# Engineering a minibinder against an EthD family reductase

The target was an EthD family reductase from a Dehalococcoidia bacterium.

Target sequence: MLTDMKCLFVVMMDIDEDKEADFNRVYDEEHIPILLQVPGVIDAARFKTSTEGAPKYVAIYEVENADVPESDAFREASDIGEWAPKIRPFTKNRSRIIYERI

Starting binder: DDLEEIERIIRSLELSPEKRALAAYALRVAKRIAAEPRVSPRELRHFFSLIRLVYRRIGNEELYEAFMRVYERLRRRQ

Predicted complex (target, then binder):
């Protein structure tokens, strides 16, 4: 995995406690499967942390290059389904960071 | 062909705008993948996950089976 990865798109966020179950369900069952179809998205995984001072959740996308998360195709895909109307308004402390391999 | 059948089925279904957008997206993906000369096992796995999502949200057996025929044809082409 790590030896072949060229670019990561890292999205961190928190979610209101009363929306957490829906957030995880929609993210894993709908949002990720949709985004995995975007040209240039290679793979994705989500993680959680108990570390204080950091957002609780991270989604890591392996992408072909730094342009992929900025593409119209990625933006369009991210709006499909329940994510945009039901989940996104309740997300907090969001960060979106692109990392390129050295 | 199966892609034309999928399109016909989608048009015949009474779908909410959100579900119609999902079905249309899945059809666009199916057309793209079917046109590729090579499809990796990872791409096939991701396509299968999208087909499952469509079935979970729409629940139509004819549509699911038509998407699955596209998937199976691509898988056998390996």
């Amino acid at each position: 995995m790590l030896t072949d990865m060229k670019c990561l798109f890292v999205v961190m966020m928190d979610i209101d406690e009363d929306k957490e179950a829906d957030f995880n369900r929609v993210y894993d069952e709908e949002h990720i499967p949709i985004l995995l179809q975007v040209p240039g998205v290679i793979d994705a995984a989500r993680f959680k942390t108990s570390t204080e001072g950091a957002p609780k959740y991270v989604a890591i996308y392996e992408v072909e290059n730094a342009d992929v998360p900025e593409s119209d195709a990625f933006r369009e895909a991210s709006d499909i389904g329940e994510w945009a109307p039901k989940i996104r308004p309740f997300t907090k402390n969001r960060s979106r960071i692109i990392y390129e391999r050295i | 062909d199966d892609l034309e059948e999928i399109e016909r089925i989608i048009r015949s279904l009474e779908l909410s705008p959100e579900k119609r957008a999902l079905a249309a997206y899945a059809l666009r993906v199916a057309k793209r993948i079917a046109a590729e000369p090579r499809v990796s096992p990872r791409e096939l796995r991701h396509f299968f996950s999208l087909i499952r999502l469509v079935y979970r949200r729409i629940g139509n057996e004819e549509l699911y089976e038509a998407f699955m025929r596209v998937y199976e044809r691509l898988r056998r082409r390996q």

All structures and binding outcomes described here were computed, not measured in an assay.

## Mutant 1

Following Leu22Met and Arg57His, predicted binding was reduced. On binder helix 2, Leu22 had packed against target Ile34 and Ile80, whereas methionine only grazed the surface. On helix 3, Arg57 had formed salt bridges with target Glu30 and Glu82; histidine, shorter and mostly neutral, hydrogen-bonded to Glu30 alone. Either loss could have mattered.

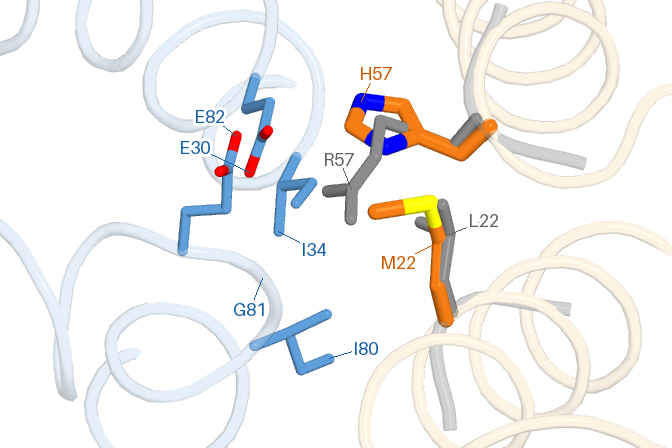
Arg57His and Leu22Met near target Glu30, Ile34, Ile80 and Glu82, with old side chains gray, new ones orange and target residues blue. Each close-up shows one of several predicted models, with close polar atoms joined by dashes; a bond that most other predictions lack is treated as absent in the text.

## Mutant 2

Predicted affinity after Arg42Tyr and His46Val fell sharply, and no reliable complex emerged. On helix 3, Arg42 had paired with target Asp43, while His46 had packed against target Leu36 and made a backbone hydrogen bond with Gln37. Tyrosine lacks the charge, and valine may have packed poorly.

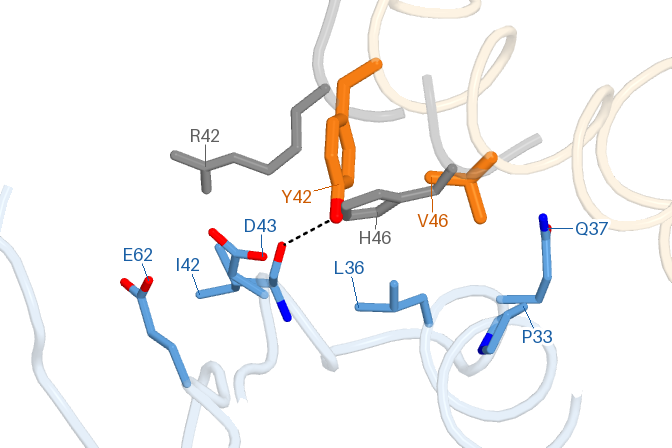
His46Val and Arg42Tyr near target Leu36, Gln37, Ile42 and Asp43.

## Mutant 3

Engineered into the starting design, Tyr25Ser, His46Phe and Phe47His greatly loosened predicted binding. The binder's placement became uncertain. Tyr25, on helix 2, had covered target Ile34, Gln37, Ala77 and Ile80, a largely nonpolar patch that serine is too small to span. That was a plausible cause, although the helix 3 mutations may have contributed.

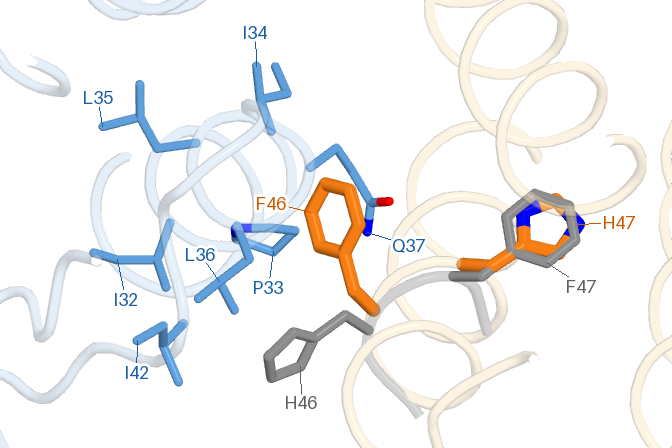
His46Phe and Phe47His, overlaid on the earlier pose, near target Leu36 and Gln37.

## Mutant 4

With His46Asn and Ile58Val, predicted affinity decreased relative to the starting design. Asn46 kept the contacts with target Leu36 and Gln37 but no longer packed against Asp43. Binder position 58 made no lasting contact with either side chain, so any effect there was presumably indirect.

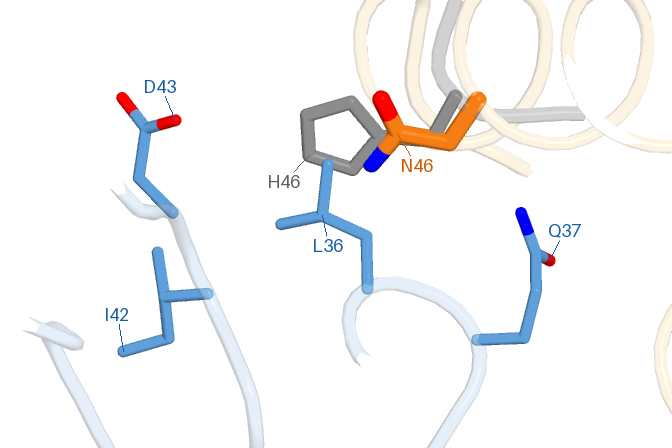
His46Asn near target Leu36, Gln37 and Asp43.

## Mutant 5

Following Leu22Ala, Leu53Gln and Arg56His, predicted binding was greatly reduced. No dependable arrangement was found. Both leucines had packed against target Ile34, and Arg56, on helix 3, had formed a salt bridge with target Glu29. Nonpolar surface and positive charge were thus removed together.

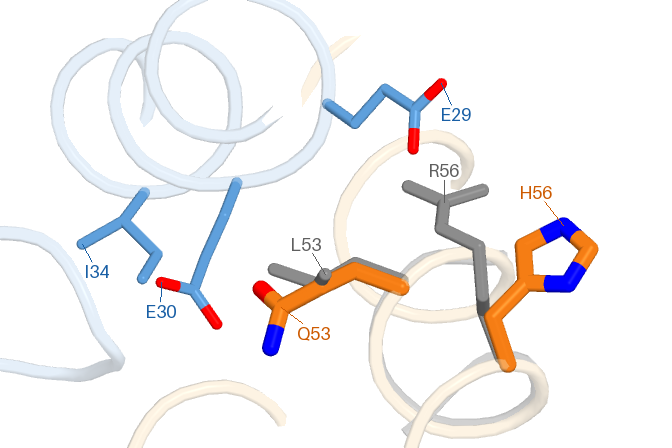
Leu53Gln and Arg56His, overlaid on the earlier pose, near target Glu29, Glu30 and Ile34.

## Mutant 6

Predicted affinity after Leu53Tyr and Arg57His dropped steeply, leaving the complex poorly defined. Tyrosine may have been too bulky or polar for the leucine's place against target Glu30 and Ile34. As in mutant 1, histidine also withdrew charge from beside target Glu30 and Glu82.

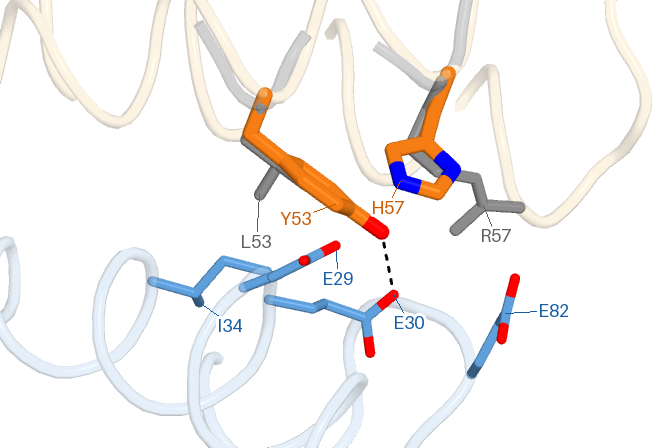
Leu53Tyr and Arg57His near target Glu30, Ile34 and Glu82.

## Mutant 7

Introduced together on helix 3, Arg42Ile, Phe47Gln and Leu50Thr greatly loosened predicted binding. The binder could not be placed with confidence. Isoleucine cannot pair with target Asp43, and threonine offers less surface than Leu50 had laid against target Gln37. Phe47 had only brushed that glutamine.

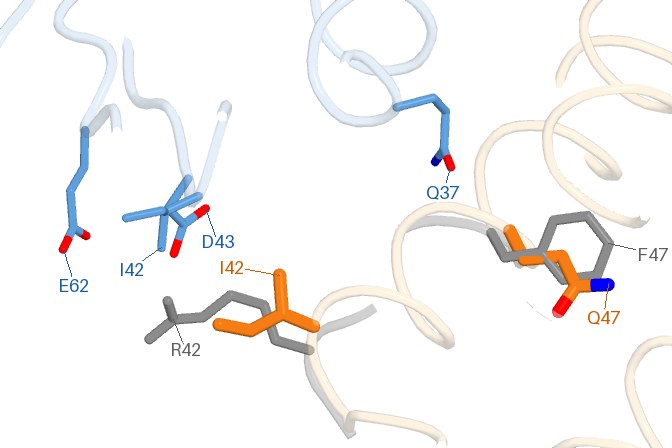
Arg42Ile and Phe47Gln, overlaid on the earlier pose, near target Gln37, Ile42 and Asp43.

## Mutant 8

With Val29Met, Arg32Leu and Phe47Arg, predicted affinity roughly matched that of the starting design, which was retained. On helix 2, Met29 packed against target Gln37 as valine had. Leu32 lost the hydrogen bond to that glutamine's backbone, but Arg47 made a new one to the same residue, perhaps compensating.

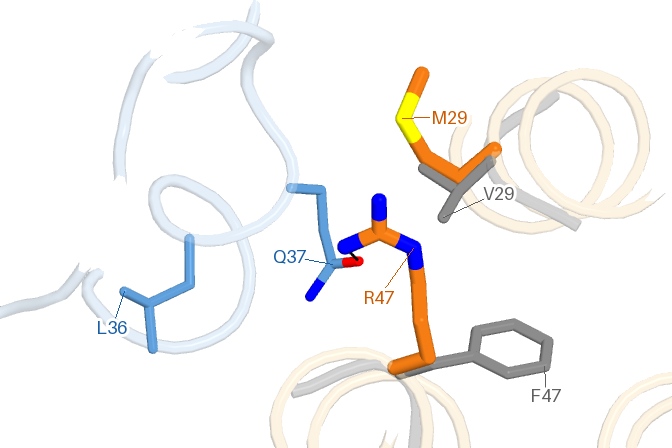
Phe47Arg and Val29Met near target Leu36 and Gln37.

## Mutant 9

Following Glu18Leu, Tyr25Phe and Arg57Lys, predicted binding was enhanced, and this mutant became the best design so far. On helix 2, Glu18 had sat near the similarly charged target Glu30; leucine removed that likely repulsion and packed against target Pro85. Phe25 gave up a hydrogen bond to the backbone of target Ile34 but kept the ring's packing. Lys57 retained both salt bridges, despite lying near target Arg25.

Elsewhere, binder Arg32 gained packing against target Pro39, while binder Arg42 and His46 lost contacts with target Asp43. No single mutation could be credited.

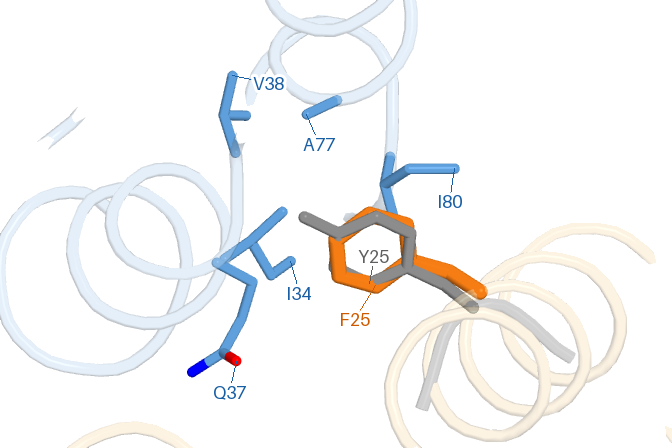
Tyr25Phe near target Ile34, Gln37, Ala77 and Ile80.

## Mutant 10

Predicted affinity after His46Asn and Ser49Thr improved, and both were carried forward in the new best design so far. Asn46 preserved the contacts with target Leu36 and Gln37. On helix 3, Ser49 had made no steady contact, whereas threonine, one methyl group larger, packed against target Pro33. Since Asn46 had also appeared in the weaker mutant 4, threonine was the likelier contributor, though it was never tested alone.

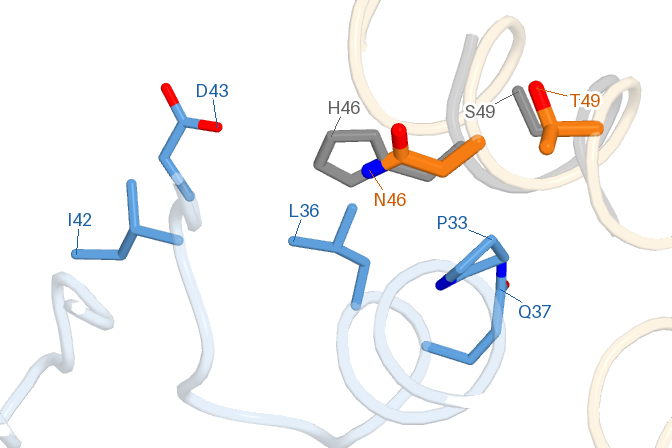
His46Asn and Ser49Thr near target Pro33, Leu36 and Gln37.

## Mutant 11

Engineered into the best design so far, Ser12Ala and Glu14Pro roughly preserved predicted binding and were not kept. These positions, in binder helix 1 and the following loop, made no persistent contact with the target before or after.

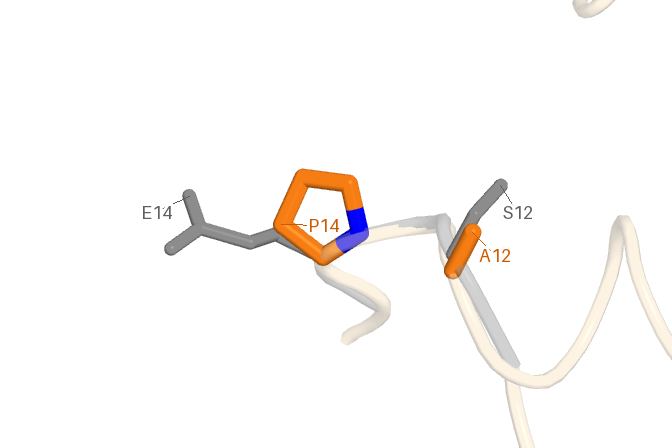
Ser12Ala and Glu14Pro, with no target residue close enough to draw.

## Mutant 12

With Phe25Tyr, Ile33Leu and Asn46Ser, predicted affinity decreased markedly relative to the best design so far. Tyr25 lost packing against target Ala77 without regaining its original hydrogen bond. Leu33, on helix 2, lost a marginal contact with target Gln37, while Ser46 kept asparagine's contacts. Binder Arg28 even gained a salt bridge to target Glu76, so the contacts hardly explained so large a decline.

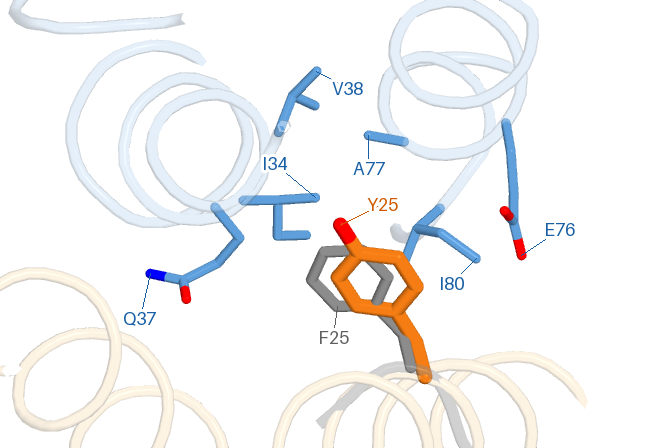
Phe25Tyr near target Ile34, Gln37, Ala77 and Ile80.

## Mutant 13

Following Leu18Tyr, Phe25Met and Phe47Leu, predicted binding was greatly reduced. Met25 still met target Ile34 and Gln37 but lost Ala77 and Ile80, suggesting that a flexible chain covered this patch less well than a ring. Tyr18 left target Pro85 for Glu30, Ile80 and Gly81, and Leu47 made no steady contact. Binder Arg32 and Asn46 also lost packing.

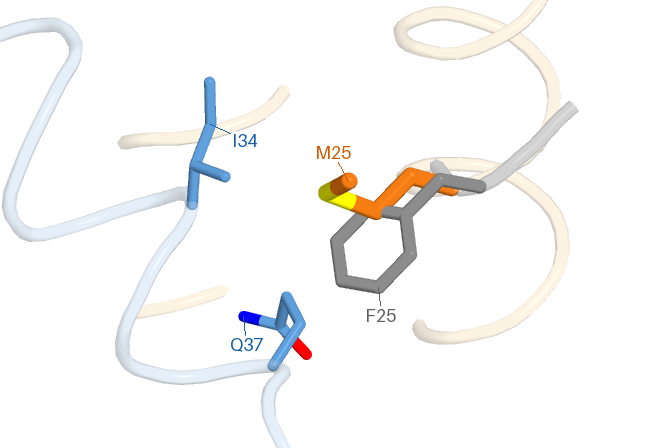
Phe25Met near target Ile34 and Gln37, with the old binder overlaid on the new pose.

## Mutant 14

Predicted affinity after Phe25Tyr and Asn46Thr fell sharply. The binder shifted, with Tyr25 leaving target Gln37 and Ala77 for Glu30 and Gly81, and Thr46 losing hold of target Leu36 and Gln37. Threonine, like valine in mutant 2, branches at the β-carbon and may have suited this helical site poorly. However, Phe25Tyr had also accompanied the decline in mutant 12.

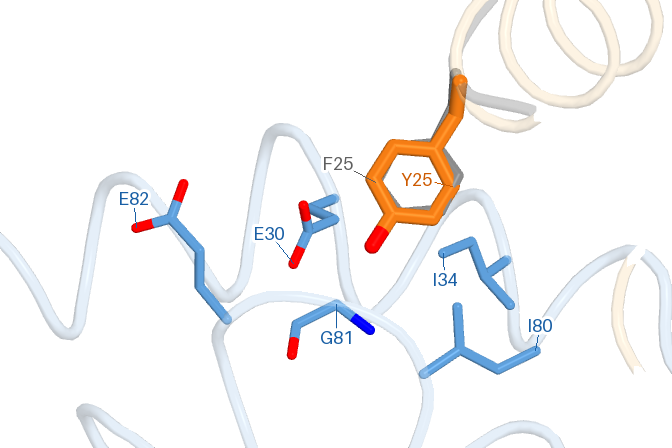
Phe25Tyr near target Glu30, Ile34, Ile80 and Gly81, with the old binder overlaid on the new pose.

## Mutant 15

Added to the best design so far, Ala21Leu and Arg56Gln loosened predicted binding. Before and after, position 21 on helix 2 only skimmed target Ile80, and position 56 only skimmed target Glu29. The contacts offered no explanation, though losing positive charge near an acidic surface may have mattered.

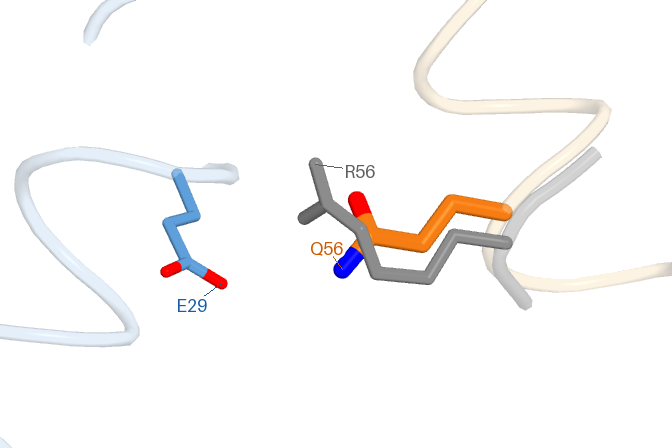
Arg56Gln near target Glu29.

## Mutant 16

With Leu18Phe, Ala21Leu and Phe47Tyr, predicted affinity decreased greatly relative to the best design so far. Phe18 packed against target Gly81 and Glu82 instead of Pro85, and binder Arg32 lost target Pro39. Leu21 and Tyr47 remained peripheral. Together with mutant 13, this suggested that a ring at position 18 fitted poorly.

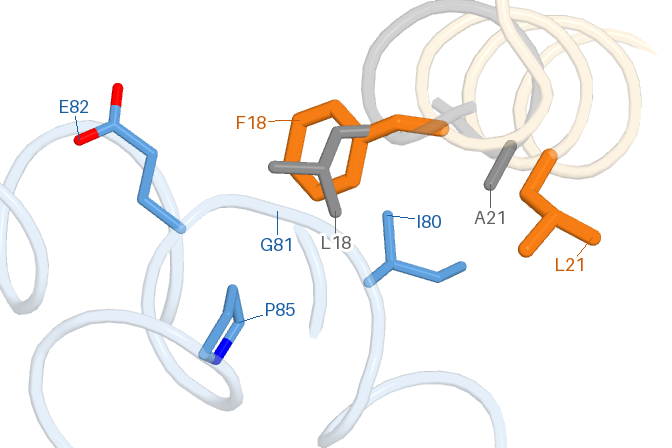
Leu18Phe and Ala21Leu near target Ile80, Gly81, Glu82 and Pro85.

## Mutant 17

Following Val29Asn, Asn46Met and Leu53His, predicted binding was greatly reduced. No trustworthy complex was obtained. Polar side chains replaced two nonpolar ones that had packed against target Gln37, Glu30 and Ile34, while methionine may have crowded target Leu36. Like the earlier replacements of Leu53, this one came with other mutations.

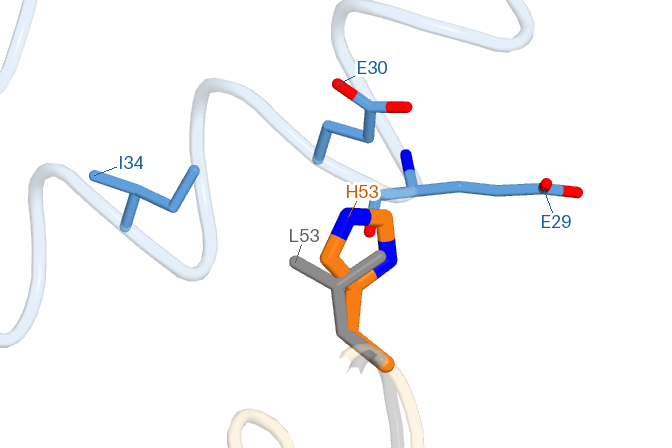
Leu53His, overlaid on the earlier pose, near target Glu29, Glu30 and Ile34.

## Mutant 18

Predicted affinity after Leu18Arg, Ala21Glu and Asn46His was essentially unchanged, and the mutations were not kept. Arg18 still packed against target Pro85, presumably through its aliphatic stem, and His46 reproduced asparagine's contacts. Binder Glu21 and Leu22 gained packing against target Ile80 and Ile34, respectively, perhaps offsetting the loss of contacts with target Ala77 and Pro39.

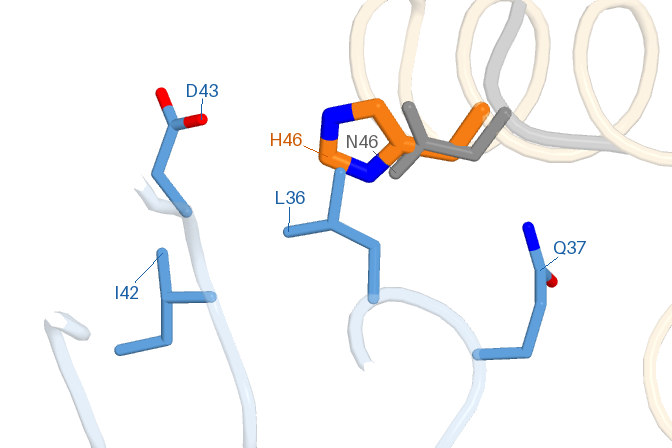
Asn46His near target Leu36, Gln37, Ile42 and Asp43.

## The final design

Mutant 10 was the best overall, carrying Glu18Leu, Tyr25Phe, His46Asn, Ser49Thr and Arg57Lys. It was predicted to bind better than the starting design, through a confidently modelled interface.

Final sequence: DDLEEIERIIRSLELSPLKRALAAFALRVAKRIAAEPRVSPRELRNFFTLIRLVYRKIGNEELYEAFMRVYERLRRRQ

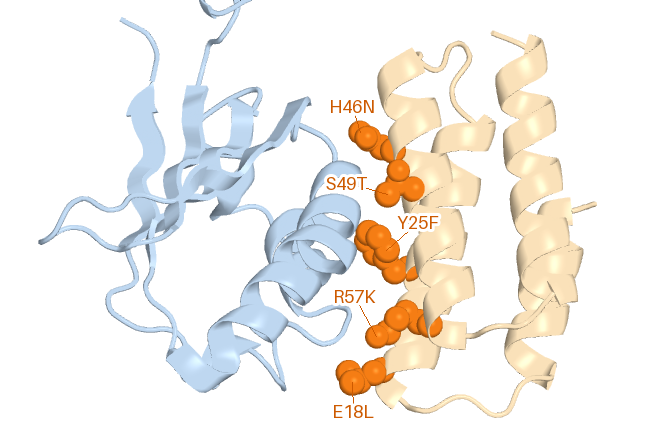
The final complex, with the target pale blue, the binder pale orange and the side chains changed from the start as orange spheres.

## What this target wants from a binder

The predictions favored a nonpolar center built on binder helices 2 and 3. Phe25 covered target Ile34, Gln37, Ala77 and Ile80, supported by Leu22 on Ile80, Leu53 on Glu30 and Ile34, and Val29 and Leu50 on Gln37. Around it, they favored leucine or arginine at binder position 18 against target Pro85, threonine at 49 against Pro33, and asparagine or histidine at 46 against Leu36.

Positive side chains suited the acidic edges: lysine or arginine at binder position 57 for target Glu30 and Glu82, arginine at 42 for Asp43, and possibly arginine at 56 near Glu29. A hydrogen bond to target Gln37 from binder Arg32, or alternatively Arg47, also appeared useful.

The predictions disfavored designs with a nonaromatic residue at binder position 25, a ring or possibly a negative charge at 18, β-branching at 46, a polar or aromatic residue at 53, or no positive charge at 42 or 57. Because every mutant combined mutations, these preferences remained inferences.